# Fitting a minibinder to trans-aconitate 2-methyltransferase

A phenylalanine anchors this site on trans-aconitate 2-methyltransferase from Enterobacterales. A 64-residue minibinder lays its first helix over the ring and pairs its first strand with the adjoining backbone.

Target: MLKRAVLCQTAALFVEADIRNWQPEQALDLIFANASLQWLPDHYELFPHLVSLLNSHGVLAIQMPDNWLEPTHVLMREVAWEQNYPDRGREPLAGVHAYYDILSEAGCEVDIWRTTYYHQMPSHQAIIDWVTATGLRPWLQDLTESEQQHFLTRYHQMLEEQYPLQENGQILLAFPRLIPFIVARRTE

Starting binder: LNLTKEEMEEISRQINAVLDKYYPPDPDRIVKIALVVPSEDISLVDILPYRANRDHPVDLSQFQ

Modelled complex:
């Protein structure tokens, strides 16, 4: 499903492209990647490629979810292991030091910071509903309907152990993203 | 990957923070921005000419 992006000052030009080998007609002043690059392999090659698409002093800004160690994502792996279902987890991010080195070596000044968002959820089922459209889909898509139901039942049980109700009956879901904003500016 | 209104507002704030820091106001300057967002099986790339005039910041929340 594609939606047209409209900025209040300019008209958007939409290009469907595989970012790994995309070559724009003109060099860019800012590349802003939102929650997209974590799905791609080979960041050691990808990030320098993106830098190469920039004008002199151009900026690459990246935000990526960094959820691999959060209980929501750990429990996906634990249920799959417990039930002998296929491992559909993506690889963890390379880490702040690796991204600093990659981008510094590509000729950039690098600034990195991290933000963690806490979501107030009314129930453990609400957590499941929220992750189903995103991180949970790969774990379910190749399972039969019966296997999916068993997965979700076990996942729910394990969430109950990891995410206690607060005094008001709500659950605080730490869903940290690697926003630290990775900002790399070409020095030349 | 679907973006909520709150996520679109946060992305707008982050884009504008980059623009504020690295592309100070200049009425003659056009900043070429690629916004890379996930889509089903591909990456969607929008190429956005942006005039570095601070009177009209980037606001993606209208995308919905």
């Amino acid at each position: 499903m594609l939606k047209r992006a409209v900025l209040c000052q300019t008209a958007a030009l939409f290009v469907e492209a595989d970012i790994r080998n995309w070559q724009p007609e003109q060099a860019l002043d800012l590349i802003f990647a939102n929650a997209s690059l974590q799905w791609l392999p080979d960041h050691y090659e990808l990030f320098p490629h993106l830098v190469s698409l920039l004008n002199s002093h151009g900026v690459l800004a990246i935000q990526m979810p960094d959820n691999w160690l959060e209980p929501t994502h750990v429990l996906m792996r634990e249920v799959a292991w417990e039930q002998n279902y296929p491992d559909r987890g993506r690889e963890p991010l390379a880490g702040v030091h690796a991204y600093y080195d990659i981008l510094s070596e590509a000729g950039c000044e690098v600034d990195i910071w991290r933000t963690t968002y806490y979501h107030q959820m009314p129930s453990h089922q609400a957590i499941i509903d929220w992750v189903t459209a995103t991180g949970l889909r790969p774990w379910l898509q190749d399972l039969t309907e019966s296997e999916q139901q068993h997965f979700l039942t076990r996942y729910h049980q394990m969430l109950e152990e990891q995410y206690p109700l607060q005094e008001n009956g709500q659950i605080l879901l730490a869903f940290p993203r690697l926003i630290p904003f990775i900002v790399a500016r070409r020095t030349e | 990957l679907n973006l909520t209104k709150e996520e679109m507002e946060e992305i707008s704030r982050q884009i504008n923070a980059v623009l504020d820091k690295y592309y100070p106001p200049d009425p003659d300057r056009i900043v070429k921005i690629a916004l890379v967002v996930p889509s089903e099986d591909i990456s969607l790339v929008d190429i956005l000419p942006y005039r570095a005039n601070r009177d009209h910041p980037v606001d993606l929340s209208q995308f919905q």

All structures and shifts in binding here are computed predictions, not laboratory measurements. Each mutant is compared with the parent sequence, meaning the best design so far.

## 1. E40K

Binder loop residue E40 has no lasting contact with the target. Does reversing its charge matter?

Predicted binding is about the same. K40 also finds no steady partner, which probably explains why.

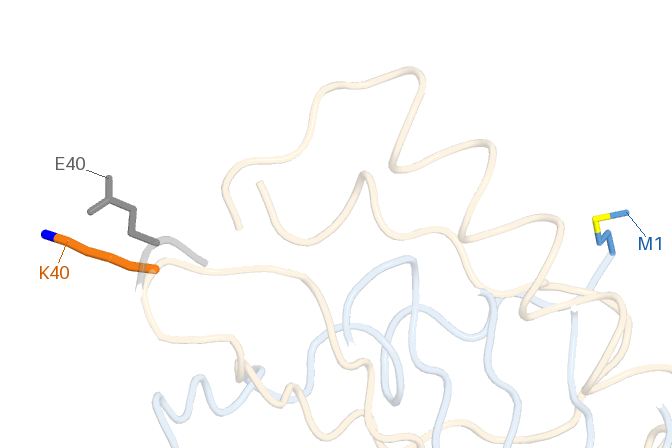
E40K near target M1, with the old side chain gray, the new one orange and target residues blue. These views use one predicted model apiece and draw its polar contacts as dashes; some don't hold up in repeat predictions, and the text doesn't count them.

## 2. F63W

In the binder's tail, F63 rests against target R4 and A5. What does a larger ring do?

The modelled interface holds level. W63 lies against target F14 instead, apparently an even trade.

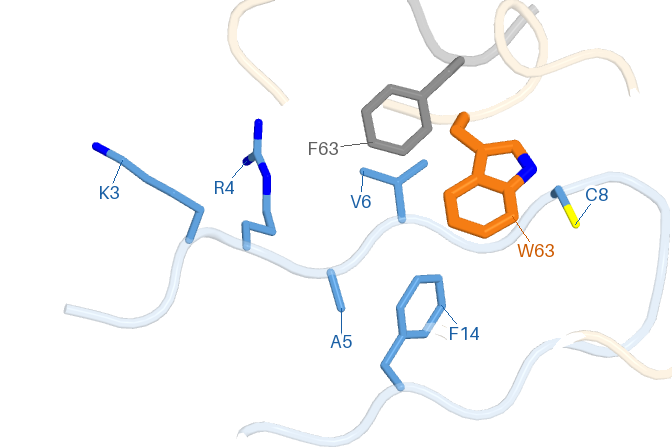
F63W with target R4, A5 and F14.

## 3. Q64D

The binder's last residue, Q64, has no settled partner. What happens if it becomes acidic?

Little changes in predicted binding. D64 only grazes target K3, probably too loosely for the opposite charges to count.

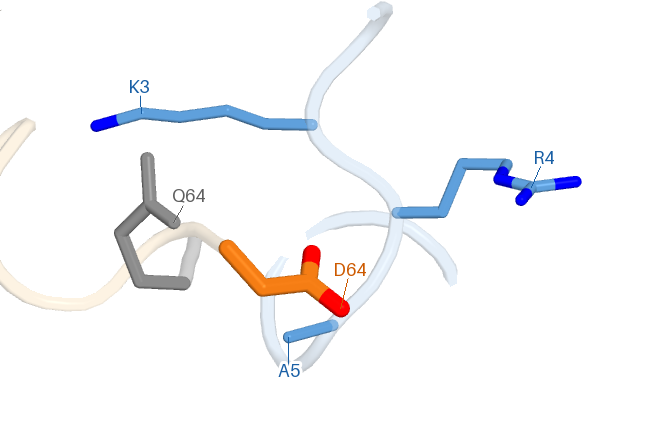
Q64D beside target K3, R4 and A5.

## 4. L3V+L35D

Binder loop residue L3 makes no stable contact, while first-strand L35 touches the central phenylalanine, target F32. How do valine and aspartate fare?

The pair is predicted to weaken binding. The binder shifts, D35 forms a salt bridge with target R4, and V3 brushes target R177. Losing hydrophobic cover on F32 is a plausible cause, though neither change is tested alone.

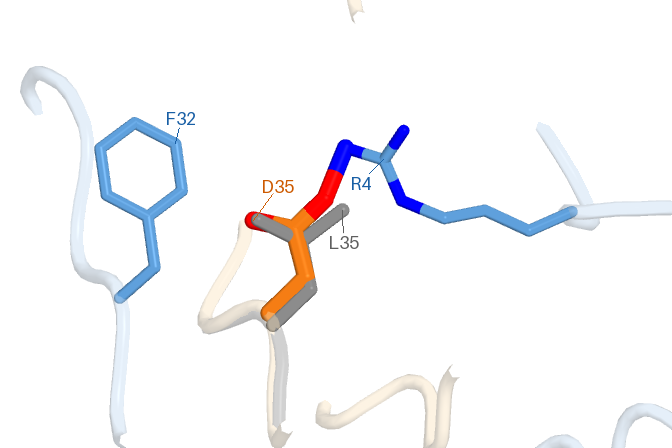
L35D with target R4 and F32.

## 5. I15L

Binder I15 meets target F32 from the first helix. Does its branching matter?

Predicted binding barely moves. L15 still meets the ring, suggesting that either hydrophobic shape fits.

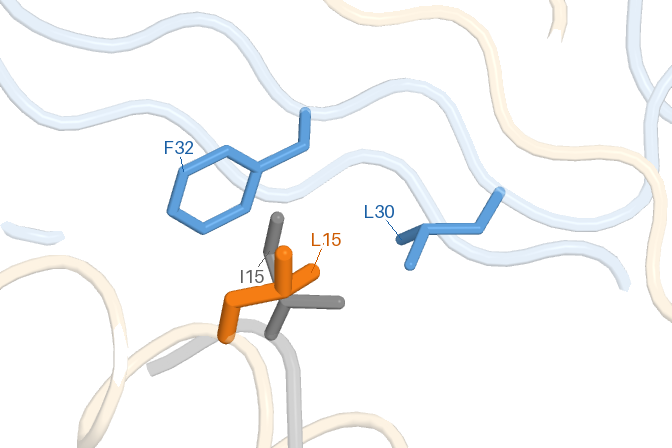
I15L near target L30 and F32.

## 6. V45A

On the binder's second strand, V45 touches target W22 and shares a backbone hydrogen bond with target V15. What follows from shortening it?

The modelled interface is comparable. A45 loses that bond but still reaches W22, and new packing of binder I47 on target L28 may compensate.

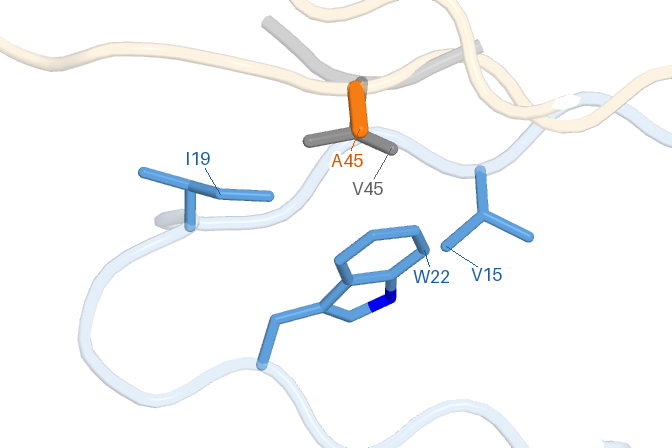
V45A with target V15, I19 and W22.

## 7. E7K+I33T

Binder helix residue E7 skims target R177, and first-strand I33 leans on target L30. What do a reversed charge and an added hydroxyl do?

They leave predicted binding much as it was, so the starting binder remains the parent sequence. K7 has no steady contact, while T33 still meets L30, perhaps through its methyl group.

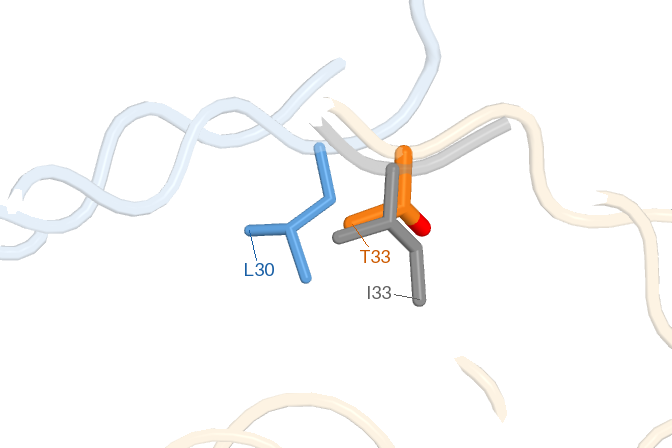
I33T beside target L30.

## 8. V18I+V37T

Binder helix residue V18 sits against target L30 and V59, and first-strand V37 lightly touches target N34 and S36. What if the former grows and the latter turns polar?

This mutant is predicted to improve binding and becomes the parent sequence. I18 keeps both partners and adds target F32, while T37 stays peripheral. Binder K21 loses its salt bridge to target D111. Fuller hydrophobic packing may explain the gain, but the two changes are not separated.

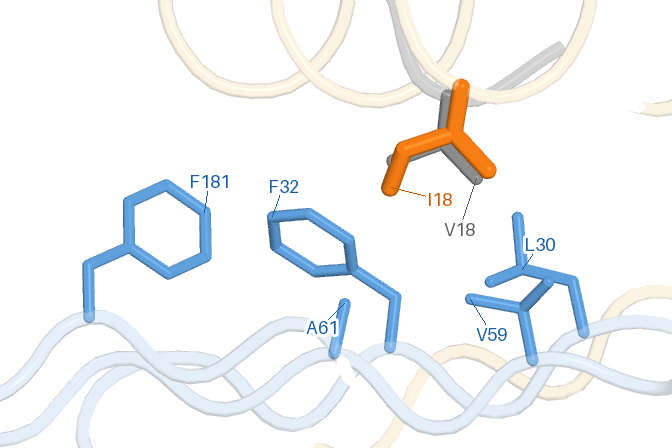
V18I among target L30, F32 and V59.

## 9. Y22D+F63I

Binder Y22, at the helix's end, lies against target V59 and R185, while binder F63 touches target A5. What comes of replacing both rings?

The modelled interface deteriorates. D22 hydrogen-bonds to target H57, and I63 scarcely reaches target R4 and L7. The pose moves, taking binder I11 and Q14 off target F32. Y22 may brace the helix, although either change could contribute.

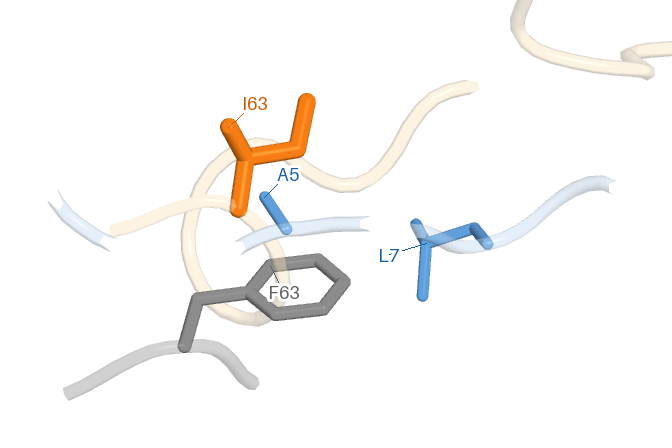
F63I near target A5 and L7, with the old binder laid onto the new pose.

## 10. T37M+F63Y

Binder T37 grazes target N34 and S36, and binder F63 contacts target A5. How do methionine and tyrosine compare?

Binding is predicted to stay similar. M37 settles against target N34, while Y63 just brushes target R4. Both positions seem tolerant, unless opposing effects cancel.

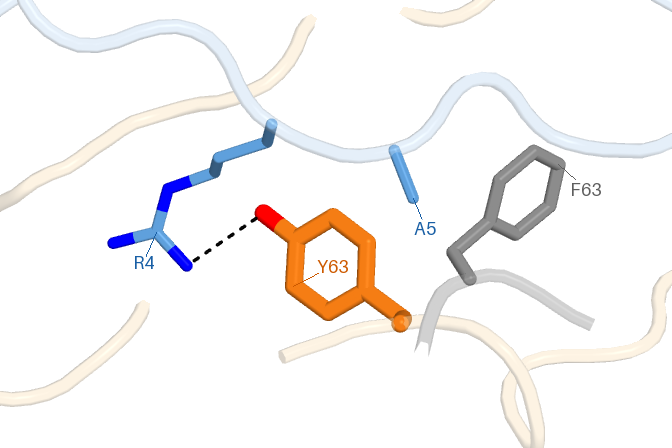
F63Y near target R4 and A5, with the old binder overlaid on the new pose.

## 11. K32R

On the binder's first strand, K32 hydrogen-bonds to target Q26, touches target L28 and pairs with the backbone of target D29 and L30. Does a different positive side chain matter?

Arginine is predicted to strengthen binding and is carried forward. R32 makes the same contacts, and elsewhere binder V58 meets target L7. The local contacts do not explain the gain.

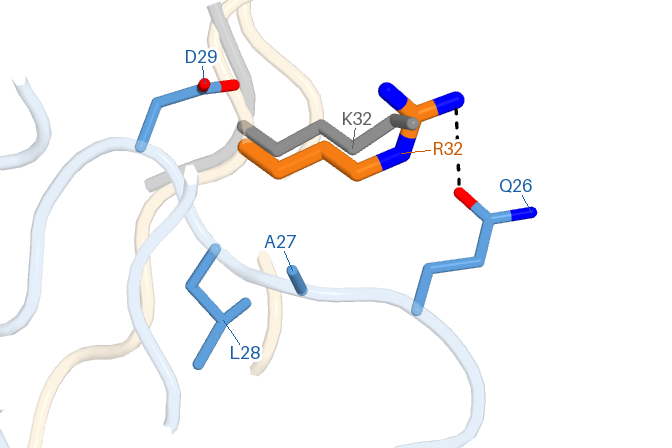
K32R with target Q26, L28 and D29.

## 12. L3A+I47R

Binder L3 now skims target N34, and second-strand I47 rests on target W22. What happens with alanine and arginine?

Together they are predicted to impair binding. Neither new residue holds a contact, and the pose shifts. A long, charged side chain probably replaces isoleucine poorly against the tryptophan, though L3A may share responsibility.

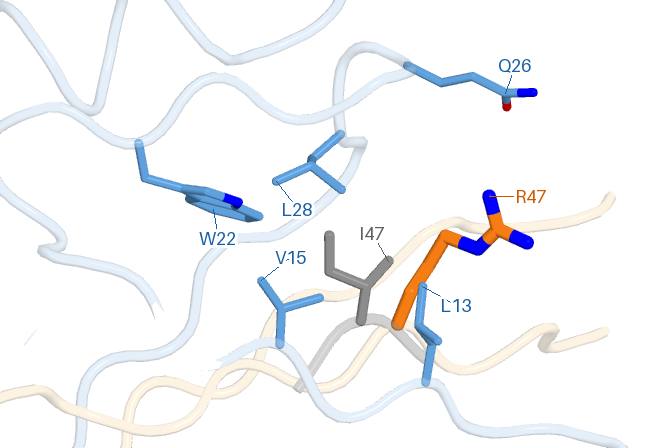
I47R among target L13, V15, W22 and L28.

## 13. I18V+Y22V

Binder I18 covers target L30, F32 and V59, while binder Y22 covers target V59, V183 and R185. What if both shrink to valine?

The modelled interface deteriorates sharply. In a shifted pose, V18 meets target V183, V22 meets target H57, and binder Y23 loses its hydrogen bond to target D29. The helix seems to need bulk here, but each change's share is unknown.

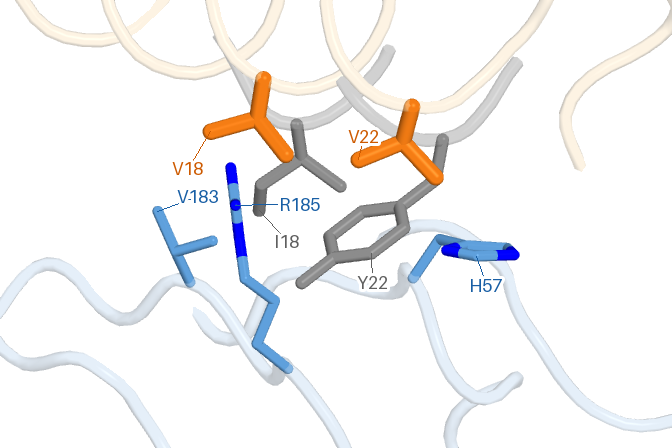
I18V+Y22V near target H57, V183 and R185, with the old binder laid onto the new pose.

## 14. V31I

Binder V31, on the first strand, touches target D29. What does an extra carbon do?

Predicted binding is essentially unchanged. I31 keeps the same partner, so the added bulk appears to offer little.

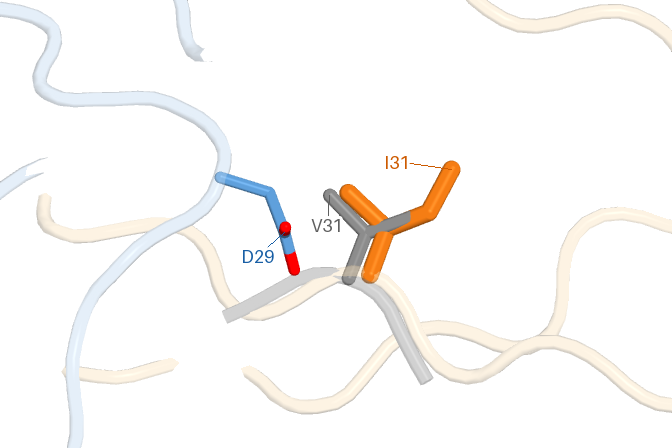
V31I beside target D29.

## 15. Y23H

Just past the helix, binder Y23 lies against target D29 and hydrogen-bonds to its backbone. How does histidine fare?

It is predicted to weaken binding greatly. H23 keeps both interactions, yet the pose shifts and binder L48, Y50 and V58 leave target L7 and C8. Perhaps the shorter side chain holds its bond only by displacing the binder.

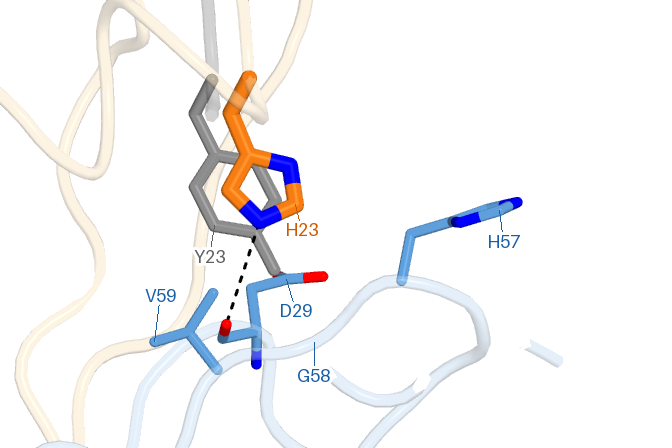
Y23H with target D29, H57 and V59.

## 16. P49E

Binder P49, on the second strand, hydrogen-bonds through its backbone to target T10. What does glutamate do here?

The modelled interface improves, and the change joins the parent sequence. E49 pairs with the backbone of target L13, hydrogen-bonds to target W22 and packs against both. The pose shifts, with binder V45 now pairing with target A17 and binder I47 with target V15. Proline lacks a backbone NH, so supplying one plausibly allows this longer pairing.

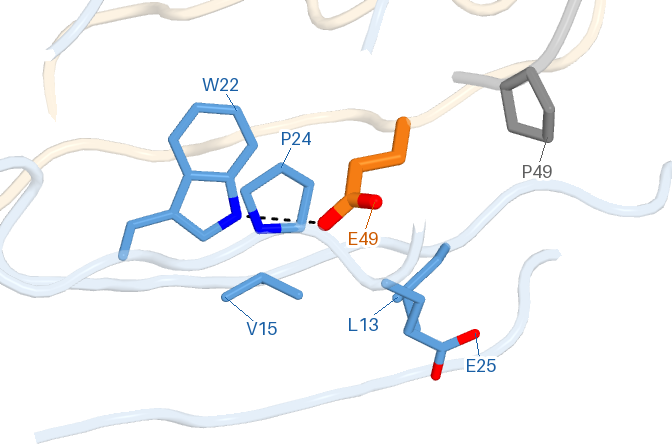
P49E near target L13, V15 and W22, with the old binder overlaid on the new pose.

## 17. I42K

Binder loop residue I42 now rests on target W39. What if it carries a charge?

Predicted binding stays about level, and the change is not kept. K42 still lies against the ring, probably using its hydrocarbon stem.

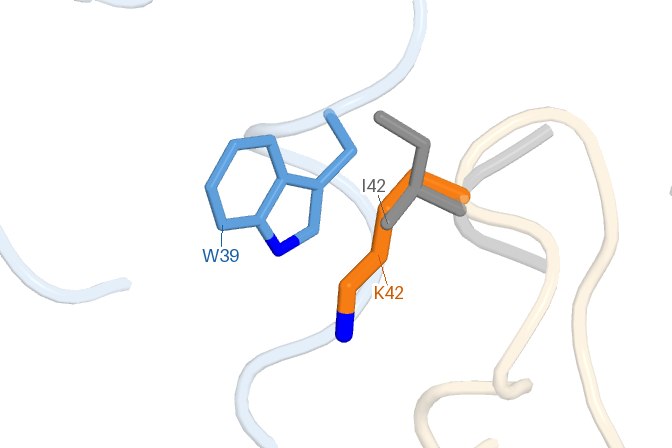
I42K beside target W39.

## What this target wants

The best design is mutant 16, carrying V18I+K32R+V37T+P49E. Its interface is confidently modelled, and it is predicted to bind far better than the starting binder.

Final binder: LNLTKEEMEEISRQINAILDKYYPPDPDRIVRIALVTPSEDISLVDILEYRANRDHPVDLSQFQ

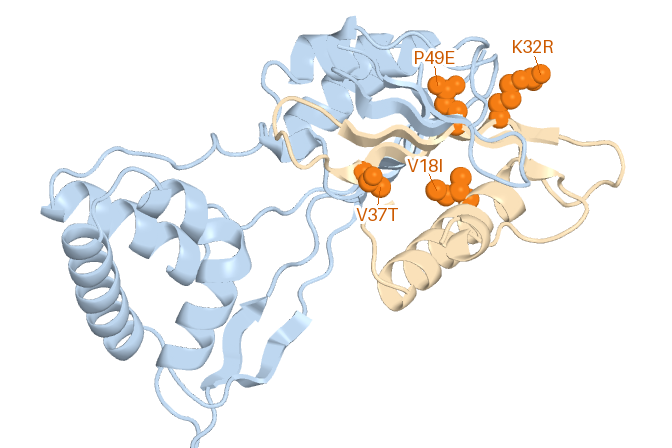
The final complex, with the target pale blue, the binder pale orange and side chains that differ from the start as orange spheres.

The predictions favor hydrophobic side chains at binder positions 11, 15, 18 and 35 around target F32, with isoleucine at 18. They also favor keeping tyrosine at 22, against target V59 and R185, and at 23, against target D29.

Along the binder's strands, they favor backbone pairing supported by arginine at 32, a hydrophobic residue at 47 against target W22, and glutamate rather than proline at 49. Binder positions 40, 42 and 64 tolerate the charges tried.

The predictions argue against histidine at 23. They also discourage aspartate at 35, arginine at 47 and small side chains at 22, although that evidence comes only from paired changes.